An arginine on one strand of the target stood out in the binding site, held between two aspartates of the starting antibody Fv. The target was a HicA family addiction module toxin from the Parcubacteria group.

Target sequence: MPRFGRKVFSGEETVKILVKHFGFETVKTKGSHVKCRKEVDGRRITTIVPQHKELAPGTFLSALDLAEVTKEKFLIVANKKRK

Starting design: VH: DVQLQESGPSLVKPSQTLSLTCSVTGDSISSGRWSWIRKFPGNRLEYMGYVDSQGDTEYNPSLKSRISITRDTSKNQYYLDLNSVTTEDTATYYCANLARFYWGQGTLVTVSA VL: DIVLTQSPATLSVTPGNSVSLSCRASQSVSGLLHWYQQKSHESPRLLIKYGDDLASGIPSRFRGRGRGTRFRLSINSVETEDFGMYFCQQSLSGLSTFGGGTKLEIK

Predicted complex (target, then binder):
Amino acid sequence: MPRFGRKVFSGEETVKILVKHFGFETVKTKGSHVKCRKEVDGRRITTIVPQHKELAPGTFLSALDLAEVTKEKFLIVANKKRK
Amino acid sequence: DVQLQESGPSLVKPSQTLSLTCSVTGDSISSGRWSWIRKFPGNRLEYMGYVDSQGDTEYNPSLKSRISITRDTSKNQYYLDLNSVTTEDTATYYCANLARFYWGQGTLVTVSA
Amino acid sequence: DIVLTQSPATLSVTPGNSVSLSCRASQSVSGLLHWYQQKSHESPRLLIKYGDDLASGIPSRFRGRGRGTRFRLSINSVETEDFGMYFCQQSLSGLSTFGGGTKLEIK
């Protein structure tokens, strides 16, 4: 049986989760995009998250890929924080 | 436990450079973003700028021509230099790491002739 | 700059009553909005992080809520130690900004 509709994340939710749970900090914000950066052993990991109310699936997955965060790990954390 | 402690002069004359040190214990400044924040008389808080783990900086545009934030990872310290001060720079200065919610105790610096 | 506007500037309350403090952002802060208490001659004390997460060691009478541009801090059954200044802070921009504060005082 099909289940309920799939969760679509907003840009705000994605940024909040990356910052709160994956060790990112925001850097200069330009326009509707938020740049998030994490430093690991002198290496910078950078992702950019558009601030749309609903991120297209490809945009969401690209942001996670650039963040080096798997969708599975992201969803585990996102479900804990939805109260 | 992590502690941030400001040190430096409490009185600076106009036109001089205000120089402060933040000494950090219990955590390494080789990672994270390390900031200076000041509170003016009247309780207004101003974020002055930061230095990050790679030594890159970002400064409040209102201070950009006068401010320098540097670090010495071997001493686990970072520094504020504010040039050409006026009486309007009188404030309590805090070192902080806001992403980790650390604040120093604050140090009052008075700029007076 | 993201401007944070706190209201009211001063809030008078009798201990035992409840209050709500407002912080409005000039643009969305992606839920990266934090609340501090500051008493005279002390450093800011973190109360609420990320809009609604109670900080460690903070009594449950403090509650944060909000998203987007509108955030509130509630204090249920105000106690005498709760009087002082309250600030909101956003951490979305690389340079944080702070609200102008709300003074909570005894009525």

All structures and outcomes here were predicted computationally, and none was tested by experiment. HC and LC mark the binder's heavy and light chains, numbered sequentially along each chain rather than by an antibody scheme. Each mutant was made from the best design so far and compared with it, and mutations were carried forward only where stated.

## Mutant 1: HC Gln54

HC Gln54 to Lys left predicted binding about the same. In CDR-H2, glutamine had rested against target Arg44 and hydrogen-bonded to the backbone of target Gly42. Lysine kept only the packing and put a like charge beside Arg44, which lost its salt bridge to HC Asp56. The contacts did not explain why this cost so little.

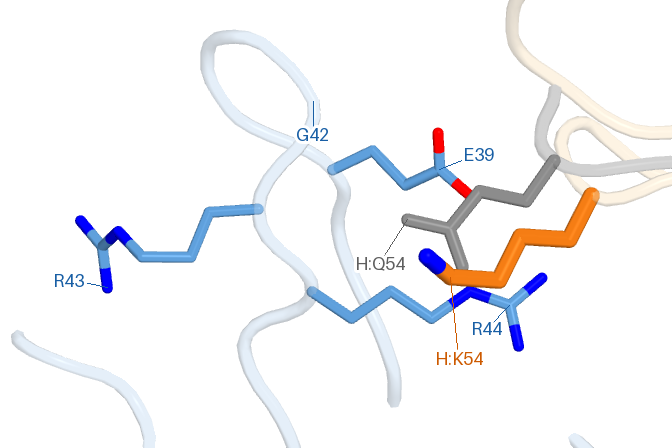
HC Gln54 to Lys near target Gly42 and Arg44, with the old side chain gray, the new one orange and target residues blue. In every panel, a dashed line is a polar contact in that particular model; the text counts only contacts that most of the models share.

## Mutant 2: LC Ser93

With LC Ser93 to Asp, the design was predicted to bind about as tightly as before. This CDR-L3 serine only grazed target Thr26. Aspartate also brushed target Lys28 and Thr29, but its charge formed no salt bridge.

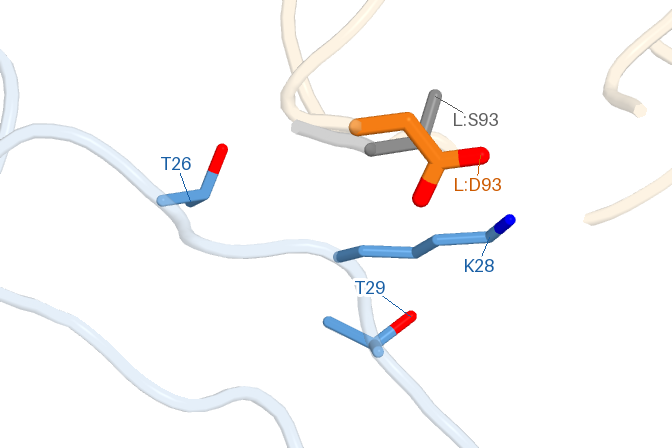
LC Ser93 to Asp beside target Thr26, Lys28 and Thr29.

## Mutant 3: LC Gly31 and Leu92

The mutant combining LC Gly31 to Glu and LC Leu92 to Tyr was predicted to bind far more weakly. Glycine had lain near target Lys16, while leucine packed against target Val34 and bonded through its backbone to target Thr26. No reliable binding pose emerged. The larger side chains may have crowded the interface, but neither could be singled out.

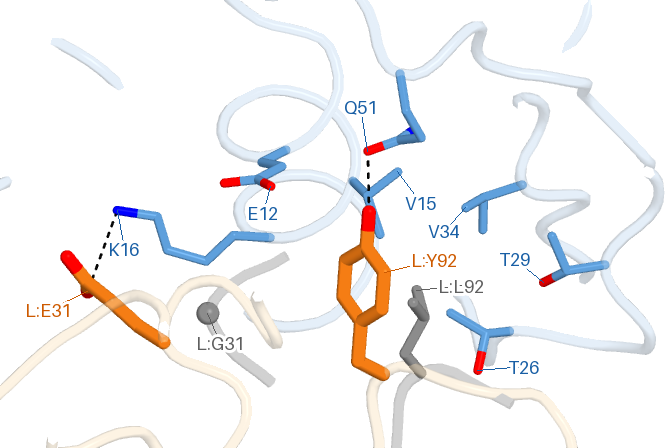
LC Gly31 to Glu and LC Leu92 to Tyr, with target Lys16, Thr26 and Val34.

## Mutant 4: LC Tyr50 and Ser93

LC Tyr50 to Glu with LC Ser93 to Tyr gave much weaker predicted binding. In CDR-L2, Tyr50 had leaned on target Lys20 and made a backbone hydrogen bond to target Lys16, whereas Ser93 scarcely reached the target. Losing the aromatic ring was a possible cause, though the mutant could not be placed with confidence and the two effects were not separated.

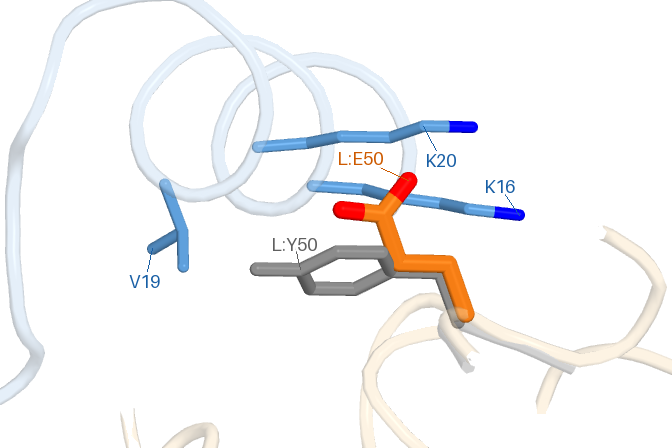
LC Tyr50 to Glu, laid onto the earlier design's pose, with target Lys16, Val19 and Lys20.

## Mutant 5: HC Arg33 and Asp52

After HC Arg33 to Lys and HC Asp52 to Glu, the design was predicted to bind more tightly. In CDR-H1, lysine traded arginine's salt bridge with target Glu25 for a backbone hydrogen bond and kept the bond to the backbone of target Thr26. In CDR-H2, aspartate had paired with target Arg44 but sat near the like charge of target Glu39. Glutamate escaped that repulsion and bridged both target Arg37 and Arg44, probably through its longer reach. HC Tyr50 also gained a hydrogen bond to the backbone of target Lys28. Neither mutation could be credited alone, and both were carried forward.

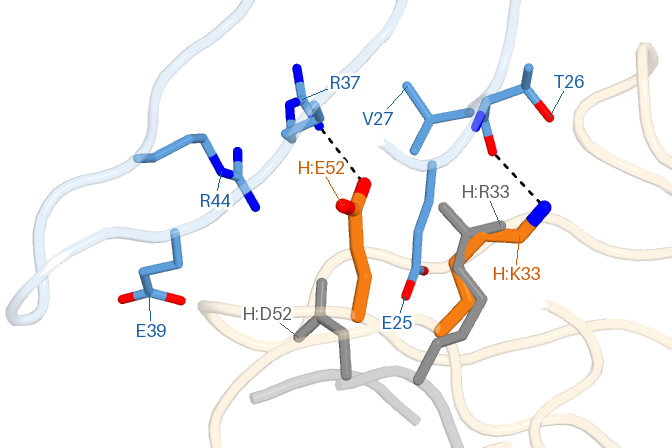
HC Arg33 to Lys and HC Asp52 to Glu, with target Glu25, Thr26, Arg37, Glu39 and Arg44.

## Mutant 6: LC Ser30 and Ser91

Pairing LC Ser30 to Tyr with LC Ser91 to Asn weakened predicted binding sharply. Ser30 had fitted against target Glu12 and Val15 and hydrogen-bonded to target Gln51, while the backbone of Ser91 bonded to target Thr26. The mutant had no dependable pose, perhaps because one or both positions lacked room.

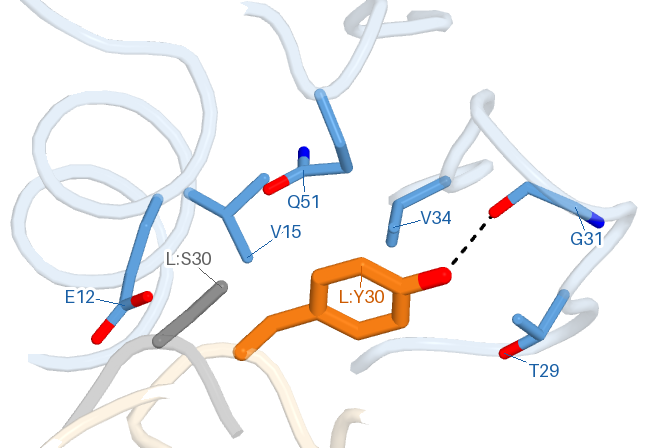
LC Ser30 to Tyr among target Glu12, Val15 and Gln51.

## Mutant 7: HC Glu58

The HC Glu58 to Gln mutant was predicted to bind more weakly. This CDR-H2 glutamate had lain along target Lys28 and hydrogen-bonded to its backbone, but glutamine hardly touched it. Since the two side chains are similar in size, the negative charge probably helped hold the contact.

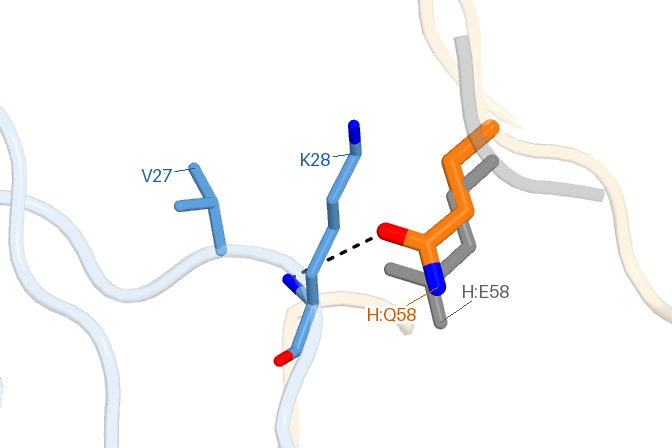
HC Glu58 to Gln beside target Val27 and Lys28.

## Mutant 8: LC Ser30

LC Ser30 to Gly produced a design predicted to bind more tightly. Glycine gave up serine's contacts with target Val15 and Gln51 and only skimmed target Glu12, so local contacts did not explain the gain. Elsewhere, HC Lys33 gained packing against target Val27, and HC Glu52 against target Arg37. Trimming CDR-L1 may have let the heavy chain settle closer. The mutation was kept.

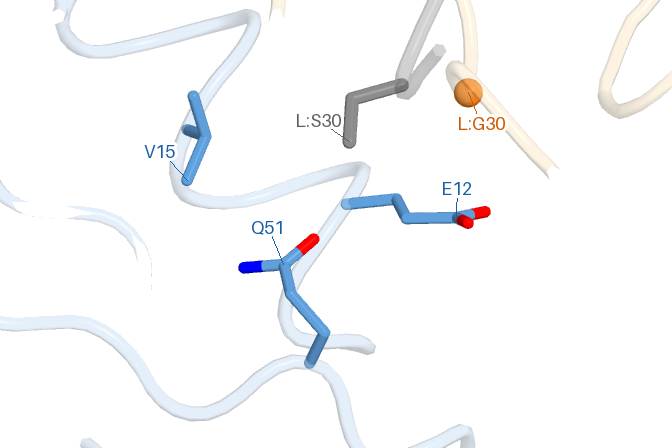
LC Ser30 to Gly, with target Glu12, Val15 and Gln51.

## Mutant 9: LC Ser28

With LC Ser28 to Tyr, predicted binding was weaker. The CDR-L1 serine had hydrogen-bonded to target Glu12, whereas tyrosine merely lay against it. A short hydroxyl side chain apparently suited that carboxylate better than a bulky ring.

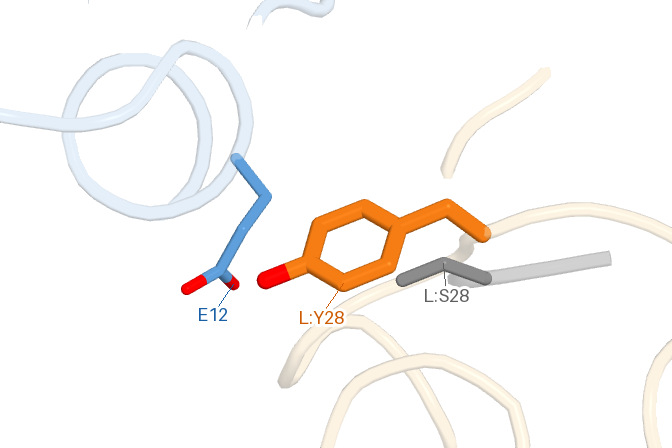
LC Ser28 to Tyr next to target Glu12.

## Mutant 10: HC Tyr50

HC Tyr50 to Lys gave a design predicted to bind far more weakly. The CDR-H2 tyrosine had bonded to the backbone of target Lys28, while lysine found no stable contact. HC Lys33 and Glu52 lost contacts too, suggesting that the tyrosine also supported its neighbors.

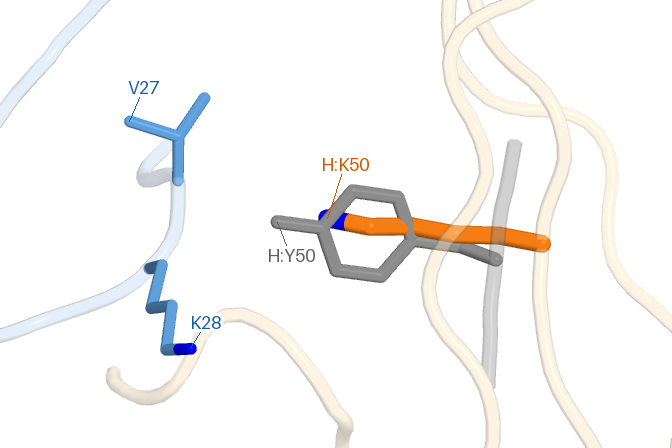
HC Tyr50 to Lys near target Val27 and Lys28.

## Mutant 11: HC Lys33

Mutating HC Lys33 to Leu greatly weakened predicted binding. Leucine still packed against target Glu25 and Val27 but had no amine to bond with the backbone of target Thr26. The pose shifted and packing against target Arg37, Glu39 and Arg44 was lost, so that bond may have anchored the heavy chain.

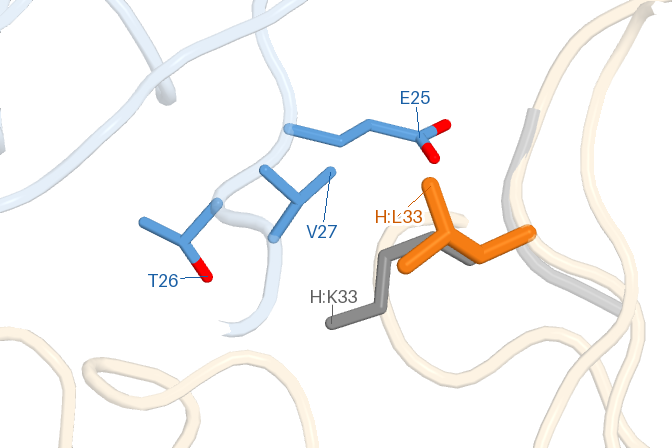
HC Lys33 to Leu, with target Glu25, Thr26 and Val27.

## Mutant 12: HC Tyr50 and LC Gly94

Carrying HC Tyr50 to Phe and LC Gly94 to Asn, the design was predicted to bind much more weakly. Phenylalanine, lacking the hydroxyl, lost the bond to the backbone of target Lys28. Asparagine bonded to that backbone and packed against target Val27, where glycine had made only glancing contact. HC Lys33, however, lost its hydrogen bonds to target Glu25 and Thr26. Either mutation could have been responsible.

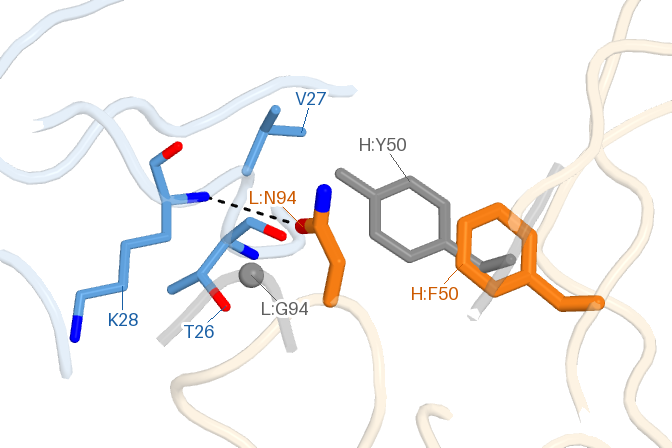
HC Tyr50 to Phe and LC Gly94 to Asn around target Thr26, Val27 and Lys28.

## Mutant 13: HC Gly32

The HC Gly32 to Ser mutant was predicted to bind more tightly. This CDR-H1 glycine had scarcely reached target Glu25, and serine added a hydrogen bond to it with no other contact changing. A small donor beside the carboxylate was the likely benefit, and the mutation was carried forward.

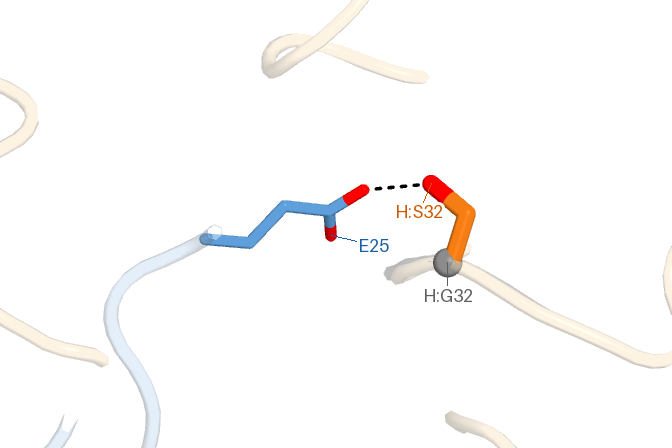
HC Gly32 to Ser beside target Glu25.

## Mutant 14: LC Leu32

LC Leu32 to Val led to weaker predicted binding. In CDR-L1, valine kept leucine's packing against target Lys16 and added target Val19, but LC Leu92 lost its backbone hydrogen bond to target Thr26. That bond may have been worth more than the added packing.

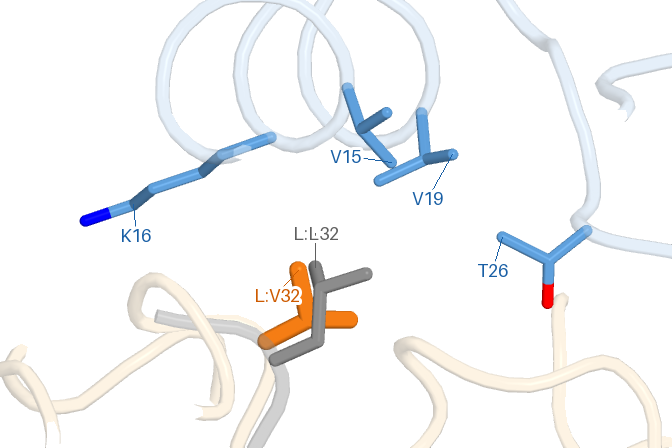
LC Leu32 to Val, with target Lys16, Val19 and Thr26.

## Mutant 15: LC Ser93

LC Ser93 to His made little difference to predicted binding. By this stage the serine bonded to target Thr26 through its own backbone, and histidine did likewise. As with aspartate earlier, the side chain seemed to matter little.

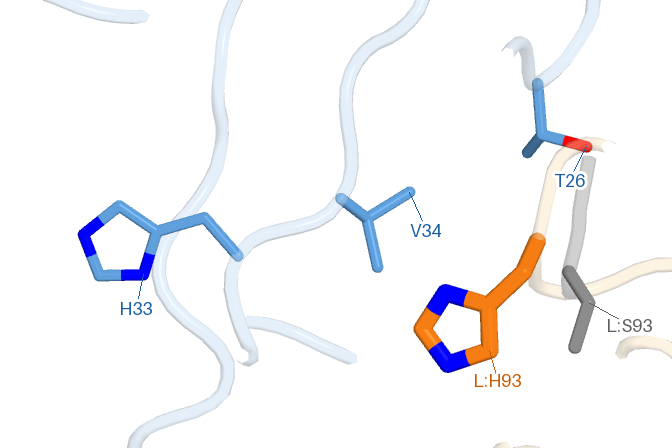
LC Ser93 to His near target Thr26, His33 and Val34.

## Mutant 16: HC Tyr50

With HC Tyr50 to Leu, the design was predicted to bind far more weakly. Leucine made no lasting target contact, and the backbone of target Lys28 lost its bonds to both HC Tyr50 and Glu58. New contacts, including a salt bridge from HC Arg100 to target Glu25, did not compensate. Hydrophobic bulk alone appeared insufficient here.

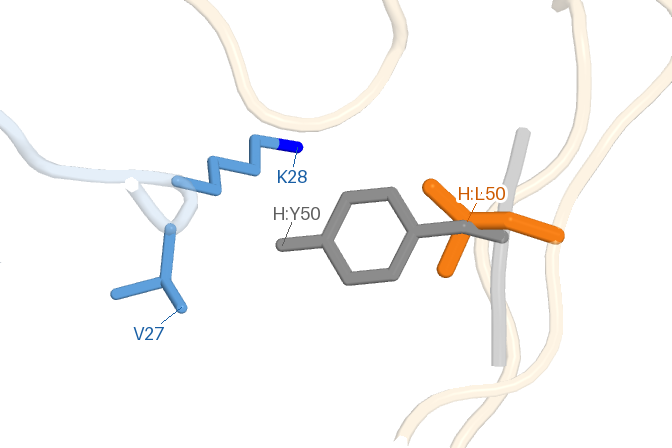
HC Tyr50 to Leu beside target Val27 and Lys28.

## Mutant 17: HC Tyr50 and LC Leu92

Together, HC Tyr50 to Ser and LC Leu92 to Tyr weakened predicted binding. Serine, presumably too short, lost the bond to the backbone of target Lys28. LC Tyr92 still packed against target Val34 and exchanged the backbone bond to target Thr26 for packing and a hydrogen bond with target Gln51. This may have softened the loss, but neither mutation was tested alone.

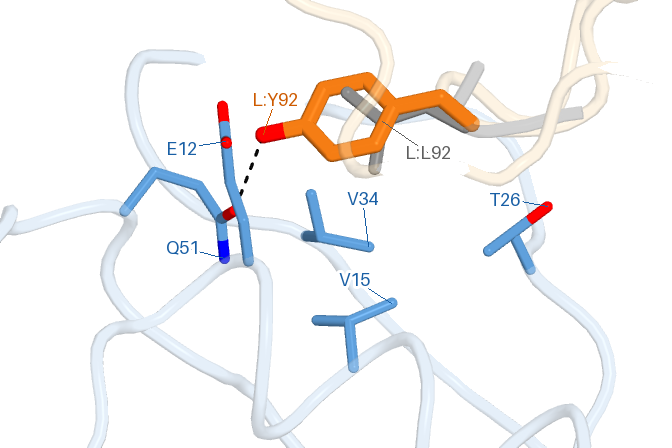
LC Leu92 to Tyr among target Thr26, Val34 and Gln51.

## Mutant 18: HC Ser32 and Gln54

The mutant with HC Ser32 to Gly and HC Gln54 to Asn was predicted to bind more weakly. Glycine gave up the hydrogen bond to target Glu25, while asparagine kept the packing against target Arg44 and added a hydrogen bond. Mutant 13 pointed to the missing serine as the likelier cause, although HC Ser53 also lost its backbone bond to target Arg44.

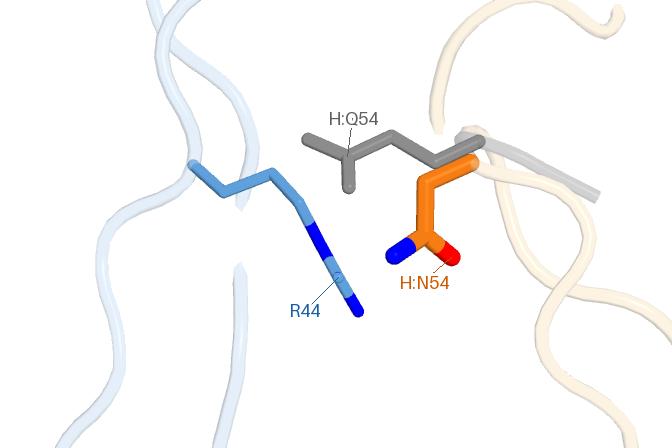
HC Gln54 to Asn next to target Arg44.

## The resulting design

Mutant 13 was the best overall, combining HC Gly32 to Ser, HC Arg33 to Lys, HC Asp52 to Glu and LC Ser30 to Gly. It was predicted to bind far more tightly than the starting design, with a confidently modelled interface.

Final design: VH: DVQLQESGPSLVKPSQTLSLTCSVTGDSISSSKWSWIRKFPGNRLEYMGYVESQGDTEYNPSLKSRISITRDTSKNQYYLDLNSVTTEDTATYYCANLARFYWGQGTLVTVSA VL: DIVLTQSPATLSVTPGNSVSLSCRASQSVGGLLHWYQQKSHESPRLLIKYGDDLASGIPSRFRGRGRGTRFRLSINSVETEDFGMYFCQQSLSGLSTFGGGTKLEIK

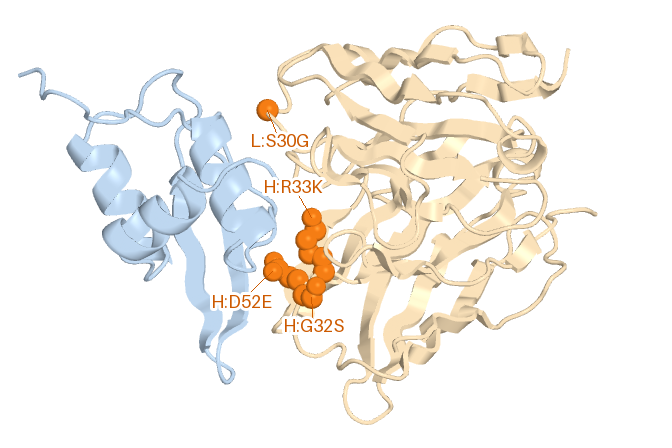
The whole final complex, with the target pale blue, the binder pale orange and side chains that differ from the start as orange spheres.

## What the predictions favored

The predictions favored hydrogen bonds along the target's Glu25 to Lys28 stretch, supplied by a small hydroxyl at HC 32, lysine at HC 33, tyrosine at HC 50, glutamate at HC 58 and the backbone of LC 91 to 93. Acidic side chains met the target's basic ones: HC Glu52 reached Arg37 and Arg44, HC Asp56 shared Arg44, and LC Asp53 paired with Lys20, against which LC Tyr50 also rested. Along the target helix, the preferred residues were serine at LC 28, glycine at LC 30 and leucine at LC 32.

HC 54 and LC 93 tolerated the single mutations tried. The predictions argued against replacing HC Tyr50, making HC 33 hydrophobic, neutralizing HC Glu58 or adding bulk to CDR-L1. Extra packing did not improve predicted binding when a hydrogen bond to target Thr26 or Lys28 was lost with it.